# Design review: a nanobody against the U-box domain of Arabidopsis U-box protein 5

The target is the U-box domain of U-box domain-containing protein 5 from Arabidopsis thaliana.

Target sequence: TLPEKFKCTLSRTVMYDPVIISSGNTFERMQIQKWFDEGNDSCPISKRKLDDFTLKPNVELKSQISEWCAKNGLD

The binder is a nanobody (VHH) of 117 residues.

Starting sequence: QLQLVESGGGLVQAGGSMRLSCAASGFISNPAVGWHRQAPGKQRELVAKIRRGNTLYDDSVKGRFTISRDNTKNTVYLQMNSLKVEDTAVYYCAAIVREGEGYRPYWGQGTQVTVSS

Predicted starting complex, target first:
């Protein structure tokens, strides 16, 4: 069964392009972009206001997800 | 570069009305624009937000405040009716704009609203 850490909290599905925001939490890129496009200035998980809105690729998590999917015949 | 300038604040009697304006310049997209307020000793809080025709209000102002946008003037308004002393605060307009692979917040300088009893 797909680990919860591989799911985006906004979409509730596996992430294909996980990005870290300044709160340290990771989301699917398109989902967190939609969140900010709607004018939200907080982390969806921690609820704290953000000062930095950089989206950093979560390369390690992406590799972990890809590896898990390959092991489970889902790629 | 986006620049936001608030105007329209001042002193008003409780029960009165006031309209704030947020003039925007320099942005290509049409981002969500929010009005925030900060009362003395309190954290800044979202009051109202508009994106295209969609609006959202804090519960404390529903039915009394109306946010609207005039795209021909690149201006967002906050119509404040039935004002209460509790509405006294510095009001800021703000937007979060997609730039490159991230977002950049823009804030106005603020306009004081003082509601006297």
């Amino acid at each position: 069964t797909l680990p919860e850490k591989f799911k985006c909290t906004l979409s509730r599905t596996v992430m294909y392009d996980p990005v870290i925001i300044s709160s340290g939490n990771t989301f699917e890129r398109m989902q967190i972009q939609k969140w900010f496009d709607e004018g939200n200035d907080s982390c969806p998980i921690s609820k704290r206001k953000l000062d930095d809105f950089t989206l950093k690729p979560n390369v390690e998590l992406k590799s972990q997800i890809s590896e898990w999917c390959a092991k489970n015949g889902l790629d | 570069q986006l620049q936001l300038v608030e105007s329209g604040g001042g002193l008003v009697q409780a029960g009165g009305s006031m309209r704030l304006s947020c003039a925007a310049s320099g942005f290509i997209s049409n981002p969500a624009v929010g009005w925030h307020r900060q009362a003395p000793g309190k954290q800044r809080e979202l009051v109202a937000k508009i994106r295209r025709g969609n609006t959202l209000y804090d519960d404390s102002v529903k039915g009394r405040f109306t946010i609207s946008r005039d795209n021909t003037k690149n201006t967002v308004y906050l119509q404040m009716n039935s004002l209460k002393v509790e509405d006294t605060a510095v009001y800021y307009c703000a937007a979060i704009v997609r730039e490159g692979e991230g977002y950049r917040p823009y804030w106005g300088q603020g306009t004081q609203v003082t509601v006297s009893s």

Residues are numbered sequentially along each chain, not by an antibody scheme. The site on the target combines a helical stretch, bearing Q33, F36, D37 and E38, with the loop residues G39, N40, D41, K49, F53, T54 and L55. It thus places acidic side chains close to two aromatic rings. The starting nanobody meets it mainly through CDR2 and CDR3, while its framework residue R44 adds a backbone hydrogen bond to target K49.

All structures here, and all judgments of whether binding rises, falls or holds, are computed rather than measured. Each variant makes one swap in the reference, meaning the best design so far, and is compared with it. The starting design is the first reference.

## CDR3 against the target helix

The first variant swaps Y to M at position 103. This binder tyrosine lies against target Q33, F36, D37 and F53, hydrogen-bonds to D37 and the Q33 backbone, and pairs its own backbone with that of F53. With methionine in place, predicted binding is far weaker than for the reference. No reliable pose emerges, but a flexible thioether is probably a poor substitute for a broad ring with a hydroxyl.

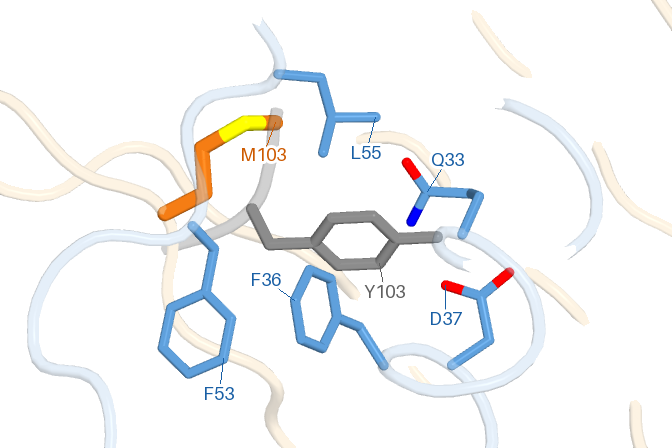
Y to M at position 103, with the old side chain in gray, the new one in orange, and target Q33, F36, D37, F53 and L55 in blue. Dashes in these pictures mark polar contacts in a single prediction; some don't hold up in repeat predictions, and the text doesn't count them.

The next swap is R to K at position 98, where the arginine rests on target Q33 and forms a salt bridge with D37. It is predicted to disfavor binding strongly, and the complex cannot be placed with confidence. Lysine keeps the positive charge, so the reach of arginine, or its flat guanidinium with several hydrogen-bond donors, seems to matter.

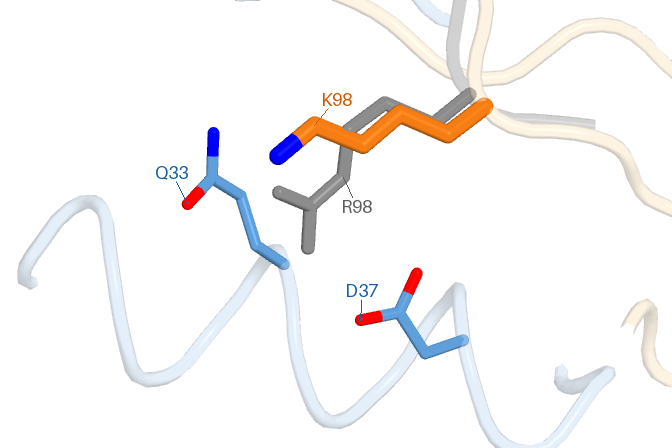
R to K at position 98, laid onto the reference pose beside target Q33 and D37.

R to L at position 98 replaces the same partner of target Q33 and D37 with a hydrophobic side chain. The computed call is far worse. The new contacts are uncertain, although leucine is shorter than arginine and cannot form a salt bridge, which plausibly leaves D37 unsatisfied. The binder keeps R98.

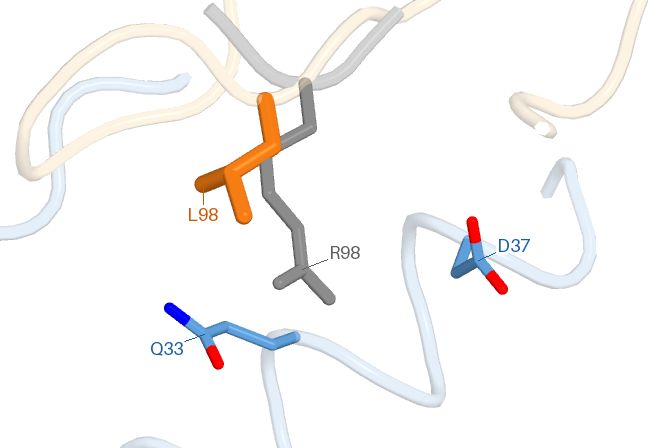
R to L at position 98, with target Q33 and D37.

## CDR2 at the end of the helix

K to N at position 49 of the binder changes a lysine that lies along target E38 and G39 and hydrogen-bonds to N40 and the E38 backbone. In the prediction, this variant performs far worse than the reference and has no dependable pose. Asparagine can donate hydrogen bonds, but it is probably too short to reach the same partners, and it brings no positive charge to this acidic surface.

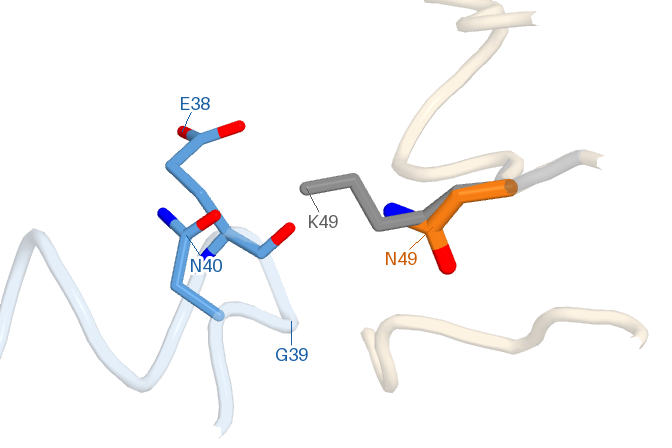
K to N at binder position 49, overlaid on the reference pose with target E38, G39 and N40.

## CDR3 from target R29 to F53

E to Y at position 101 puts an aromatic ring where the binder has a salt bridge with target R29. Predicted binding goes down sharply. Loss of the charge pair is one possible cause and the bulk of the ring another, and the modelled complex is too uncertain to separate them.

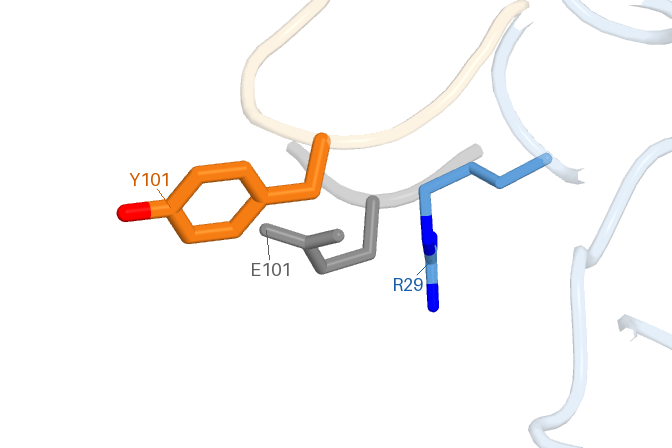
E to Y at position 101, laid onto the reference pose near target R29.

Y to A at position 103 trims the side chain that spans target Q33, F36, D37 and F53 to a methyl group. The variant is predicted to underperform the reference by a wide margin. Its placement is unresolved, but alanine can supply neither the broad packing nor the side-chain hydrogen bonding of tyrosine, and probably leaves a gap.

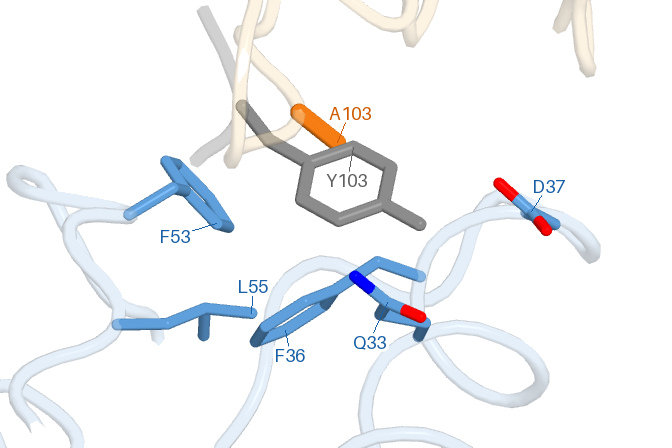
Y to A at position 103, superposed on the reference pose with target Q33, F36, D37, F53 and L55.

I to Y at position 96 enlarges a binder residue that sits against target D41 and F53. With tyrosine there, binding is expected to be far weaker than for the reference. No trustworthy pose shows where the ring goes. A reasonable inference is that the space suits a compact aliphatic group and that tyrosine crowds it.

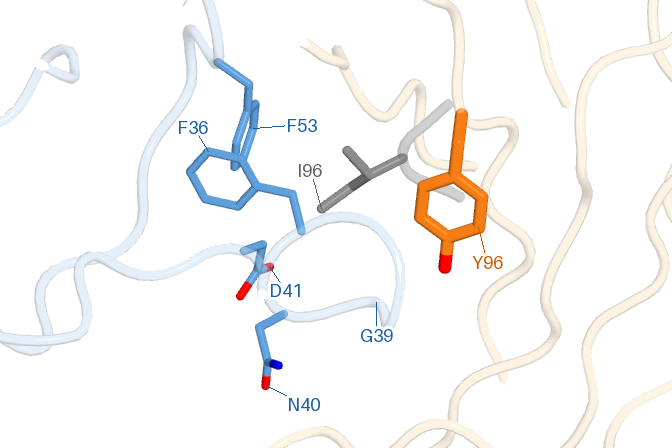
I to Y at position 96, with target F36, G39, N40, D41 and F53.

P to G at position 105 removes a proline ring that leans on target F53. The swap disfavors binding in the prediction. Glycine only grazes F53, and the salt bridge between binder E101 and target R29 also disappears. Reduced packing probably contributes, and the more distant loss suggests that CDR3 shifts or loosens.

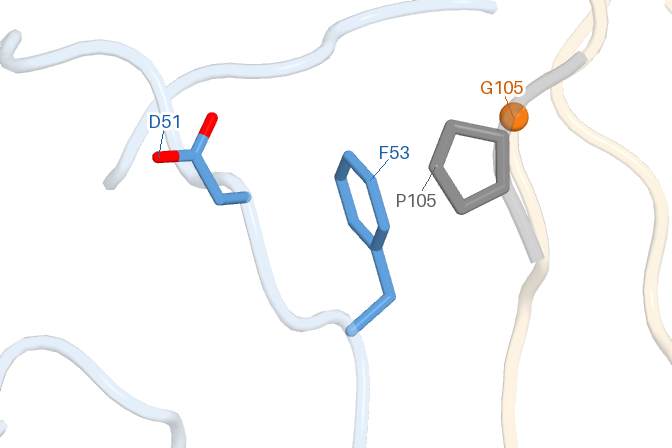
P to G at position 105, with target D51 and F53.

## CDR1 facing target D37 to G39

A to R at position 32 introduces a long, positive side chain where the binder's alanine only brushes target D37, E38 and G39. The predicted verdict is far worse, with no settled pose. Although the nearby acids would complement the charge, there may be too little room for arginine.

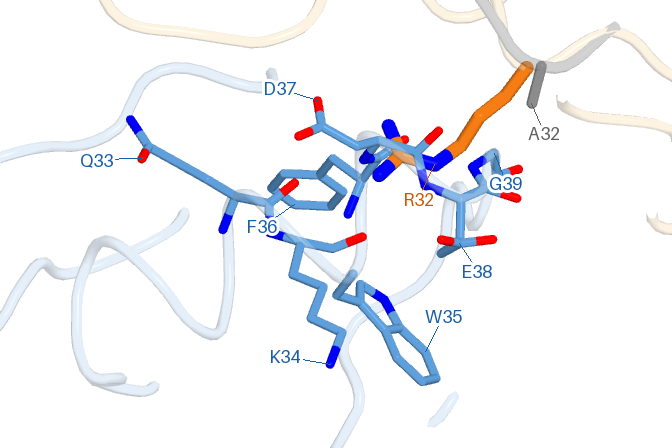
A to R at position 32, laid onto the reference pose beside target residues Q33 through G39.

A to S at position 32 adds only a hydroxyl to that light contact with target D37, E38 and G39. This variant is computed to perform far worse than the reference, and there are no reliable contacts to explain so large an effect. One possibility is that a polar group is costly to shield from water here.

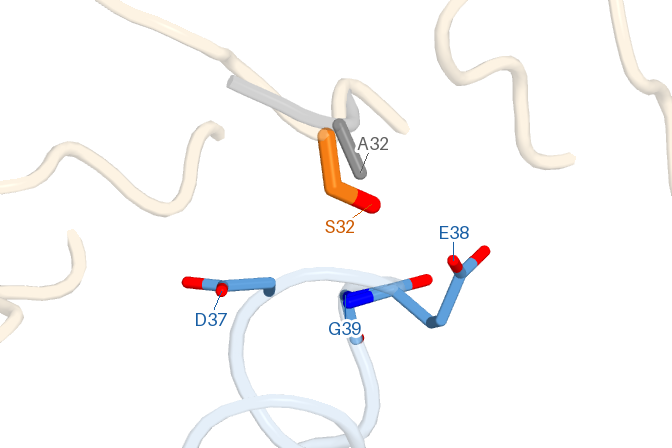
A to S at position 32, overlaid on the reference pose with target D37, E38 and G39.

## CDR3 positions 101 to 103

Y to F at position 103 keeps the ring that contacts target Q33, F36, D37 and F53 but removes its hydroxyl. Predicted binding goes down, though less severely than with methionine or alanine. The pose is again uncertain. Taken together, these swaps suggest that the ring does part of the work and that hydrogen bonds to target D37 and the Q33 backbone add to it.

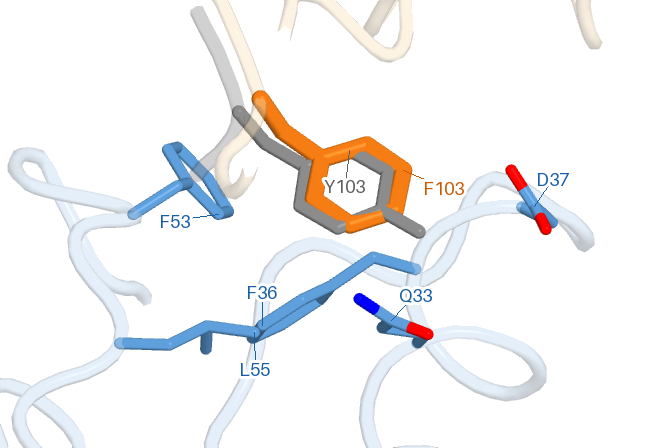
Y to F at position 103, with target Q33, F36, D37, F53 and L55.

E to I at position 101 exchanges the salt-bridge partner of target R29 for a branched hydrocarbon. The variant falls far short of the reference in the prediction and yields no credible pose. Both isoleucine and tyrosine remove the charge, so a flexible acid may suit this position, whether through R29 or through the shape of the binder loop.

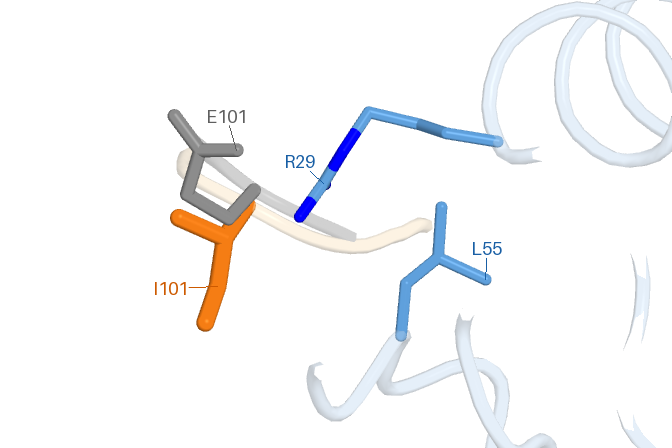
E to I at position 101, with target R29 and L55.

G to F at position 102 adds a large ring where the binder makes only glancing contact with target F53 and L55. With phenylalanine in place, modelled binding is far weaker than for the reference, and the binder's position is undetermined. Despite the hydrophobic neighbors, the loop probably needs the small size or backbone freedom of glycine.

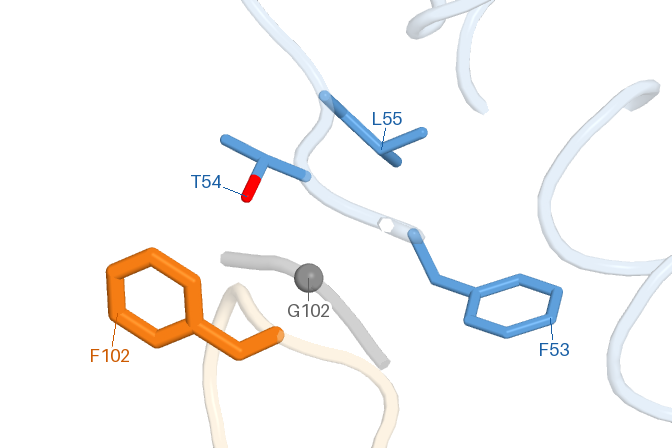
G to F at position 102, with target F53, T54 and L55.

## CDR2 over target D37 and E38

R to Q at position 51 alters a binder arginine that lies across target D37 and E38 and hydrogen-bonds to the D37 backbone. The swap is predicted to disfavor binding heavily. Its contacts cannot be assigned, but the smaller glutamine may cover too little of this end of the helix.

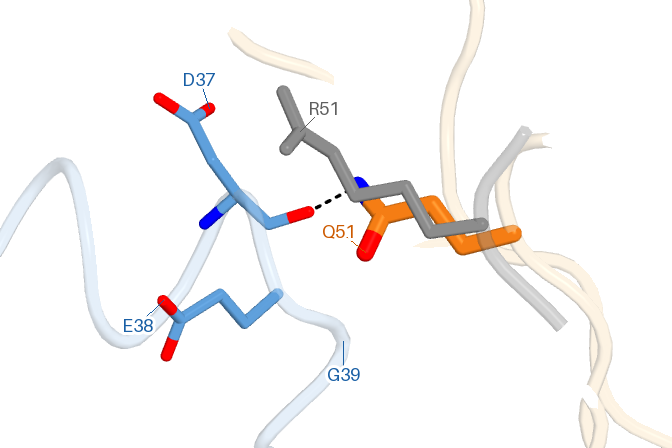
R to Q at position 51, with target D37, E38 and G39.

R to Y at position 51 sets an aromatic side chain in place of the same arginine on target D37 and E38. The computed call is far better, and this variant becomes the reference. Y51 still rests against both acids but lacks the hydrogen bond to the D37 backbone. Elsewhere, binder E101 gains a backbone-to-backbone hydrogen bond with target L55. Positive charge therefore appears dispensable at position 51. A rigid, broad ring probably covers this surface better than arginine or glutamine, and may help CDR3 settle.

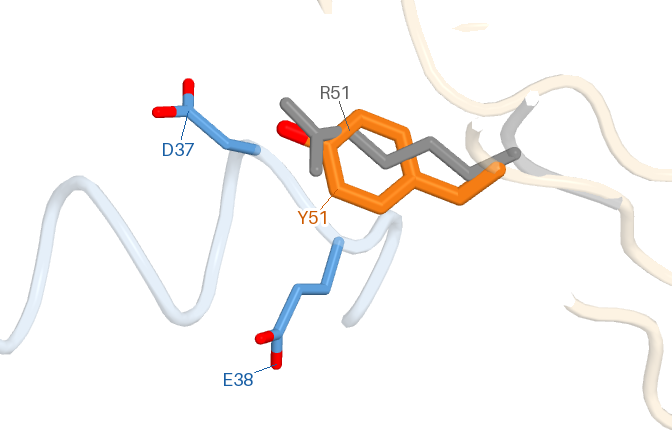
R to Y at position 51, with target D37 and E38.

## CDR3 along target F53 to L55

With Y51 carried forward, the next swap is Y to I at position 103. The tyrosine still contacts target Q33, F36, D37 and F53, with its hydrogen bonds intact. The variant is predicted to perform far worse than the new reference, and no convincing pose results. As with methionine, hydrophobic character alone seems unable to replace the ring and hydroxyl.

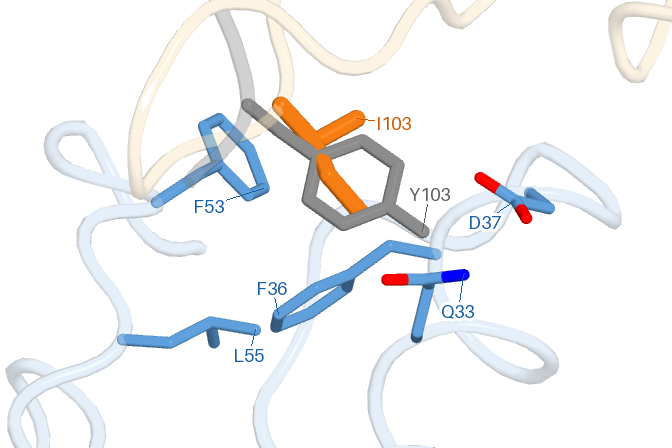
Y to I at position 103, with target Q33, F36, D37, F53 and L55.

G to P at position 102 constrains the binder backbone where it skims target F53, T54 and L55. Expected binding drops steeply. Proline retains only a faint contact with F53. The backbone hydrogen bonds from binder E101 to target L55 and from binder Y103 to target F53 are both lost, as is the packing of binder R98 against target Q33. Losses on either side of the swap suggest that glycine permits a loop shape that aligns the two backbones.

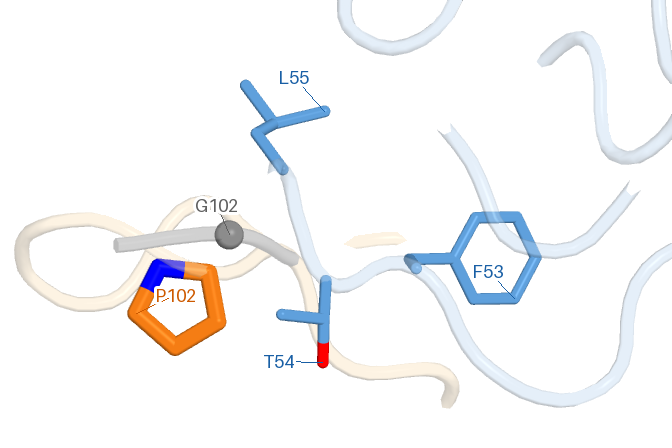
G to P at position 102, with target F53, T54 and L55.

## CDR1 against target E38

A to T at position 32 replaces an alanine that, in the current reference, sits against target E38. The variant's predicted standing is far below the reference. Threonine hydrogen-bonds to the target D37 backbone and contacts E38 and G39, while binder K49 loses its packing against G39. The added contacts may thus come at a neighbor's expense. Along with arginine and serine, this points to a tight space that prefers a small nonpolar group.

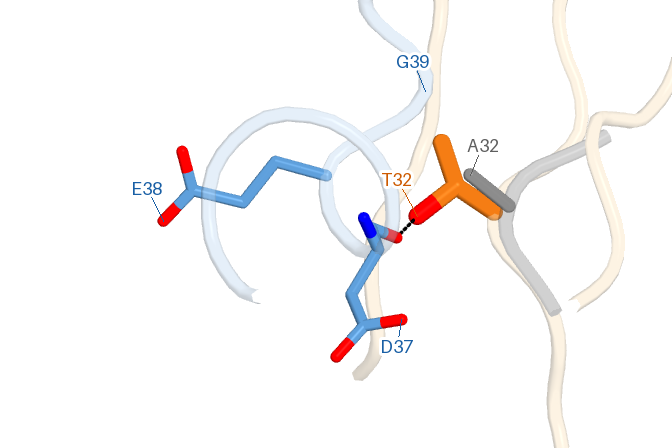
A to T at position 32, with target D37, E38 and G39.

## CDR3 beside target D41 and F53

P to Q at position 105 replaces the proline lying on target F53 with a longer, polar side chain. With glutamine in place, predicted binding is stronger than for the reference, and the swap is kept. Q105 preserves the packing against F53 and adds a hydrogen bond to target D41, the likely source of the gain. Read alongside glycine, it suggests that covering F53 matters more here than the rigidity of proline.

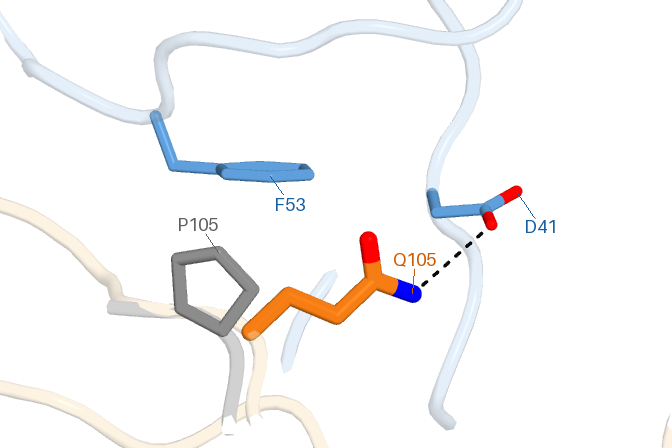
P to Q at position 105, with target D41 and F53.

## The whole interface

The best design overall carries R to Y at position 51 and P to Q at position 105. Its predicted binding is far better than that of the starting design, and its interface is modelled with confidence.

Final sequence: QLQLVESGGGLVQAGGSMRLSCAASGFISNPAVGWHRQAPGKQRELVAKIYRGNTLYDDSVKGRFTISRDNTKNTVYLQMNSLKVEDTAVYYCAAIVREGEGYRQYWGQGTQVTVSS

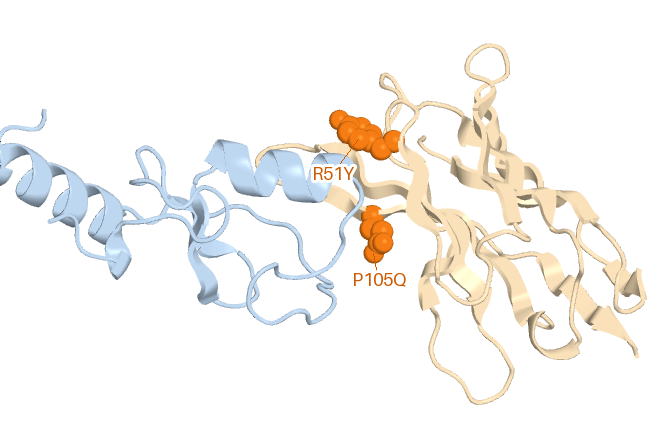
The final complex, with the target in pale blue, the binder in pale orange, and the side chains that differ from the start as orange spheres.

The predictions favor a binder that holds both the target helix and the loop around target F53. Binder Y103 bridges the two, and both its ring and its hydroxyl appear to count. Arginine is preferred at binder position 98 to pair with target D37, and lysine at position 49 to reach target N40 and the E38 backbone. Position 51 does best with tyrosine lying over target D37 and E38. Around target D41 and F53, the favored combination is a compact isoleucine at position 96 and a glutamine at position 105 that both packs and hydrogen-bonds.

The predictions also favor leaving binder A32 and G102 small, however slight their contacts look. Glutamate is preferred to tyrosine or isoleucine at position 101, though it is not among the main contacts of the final interface and its role remains uncertain. The changes to avoid are added bulk at positions 32, 96 and 102, proline at 102, glycine at 105, and shorter side chains at 49, 98 and 103. Although the site is acidic, positive charge alone is a poor guide to predicted binding, which seems to depend more on side-chain shape, reach and backbone pairing.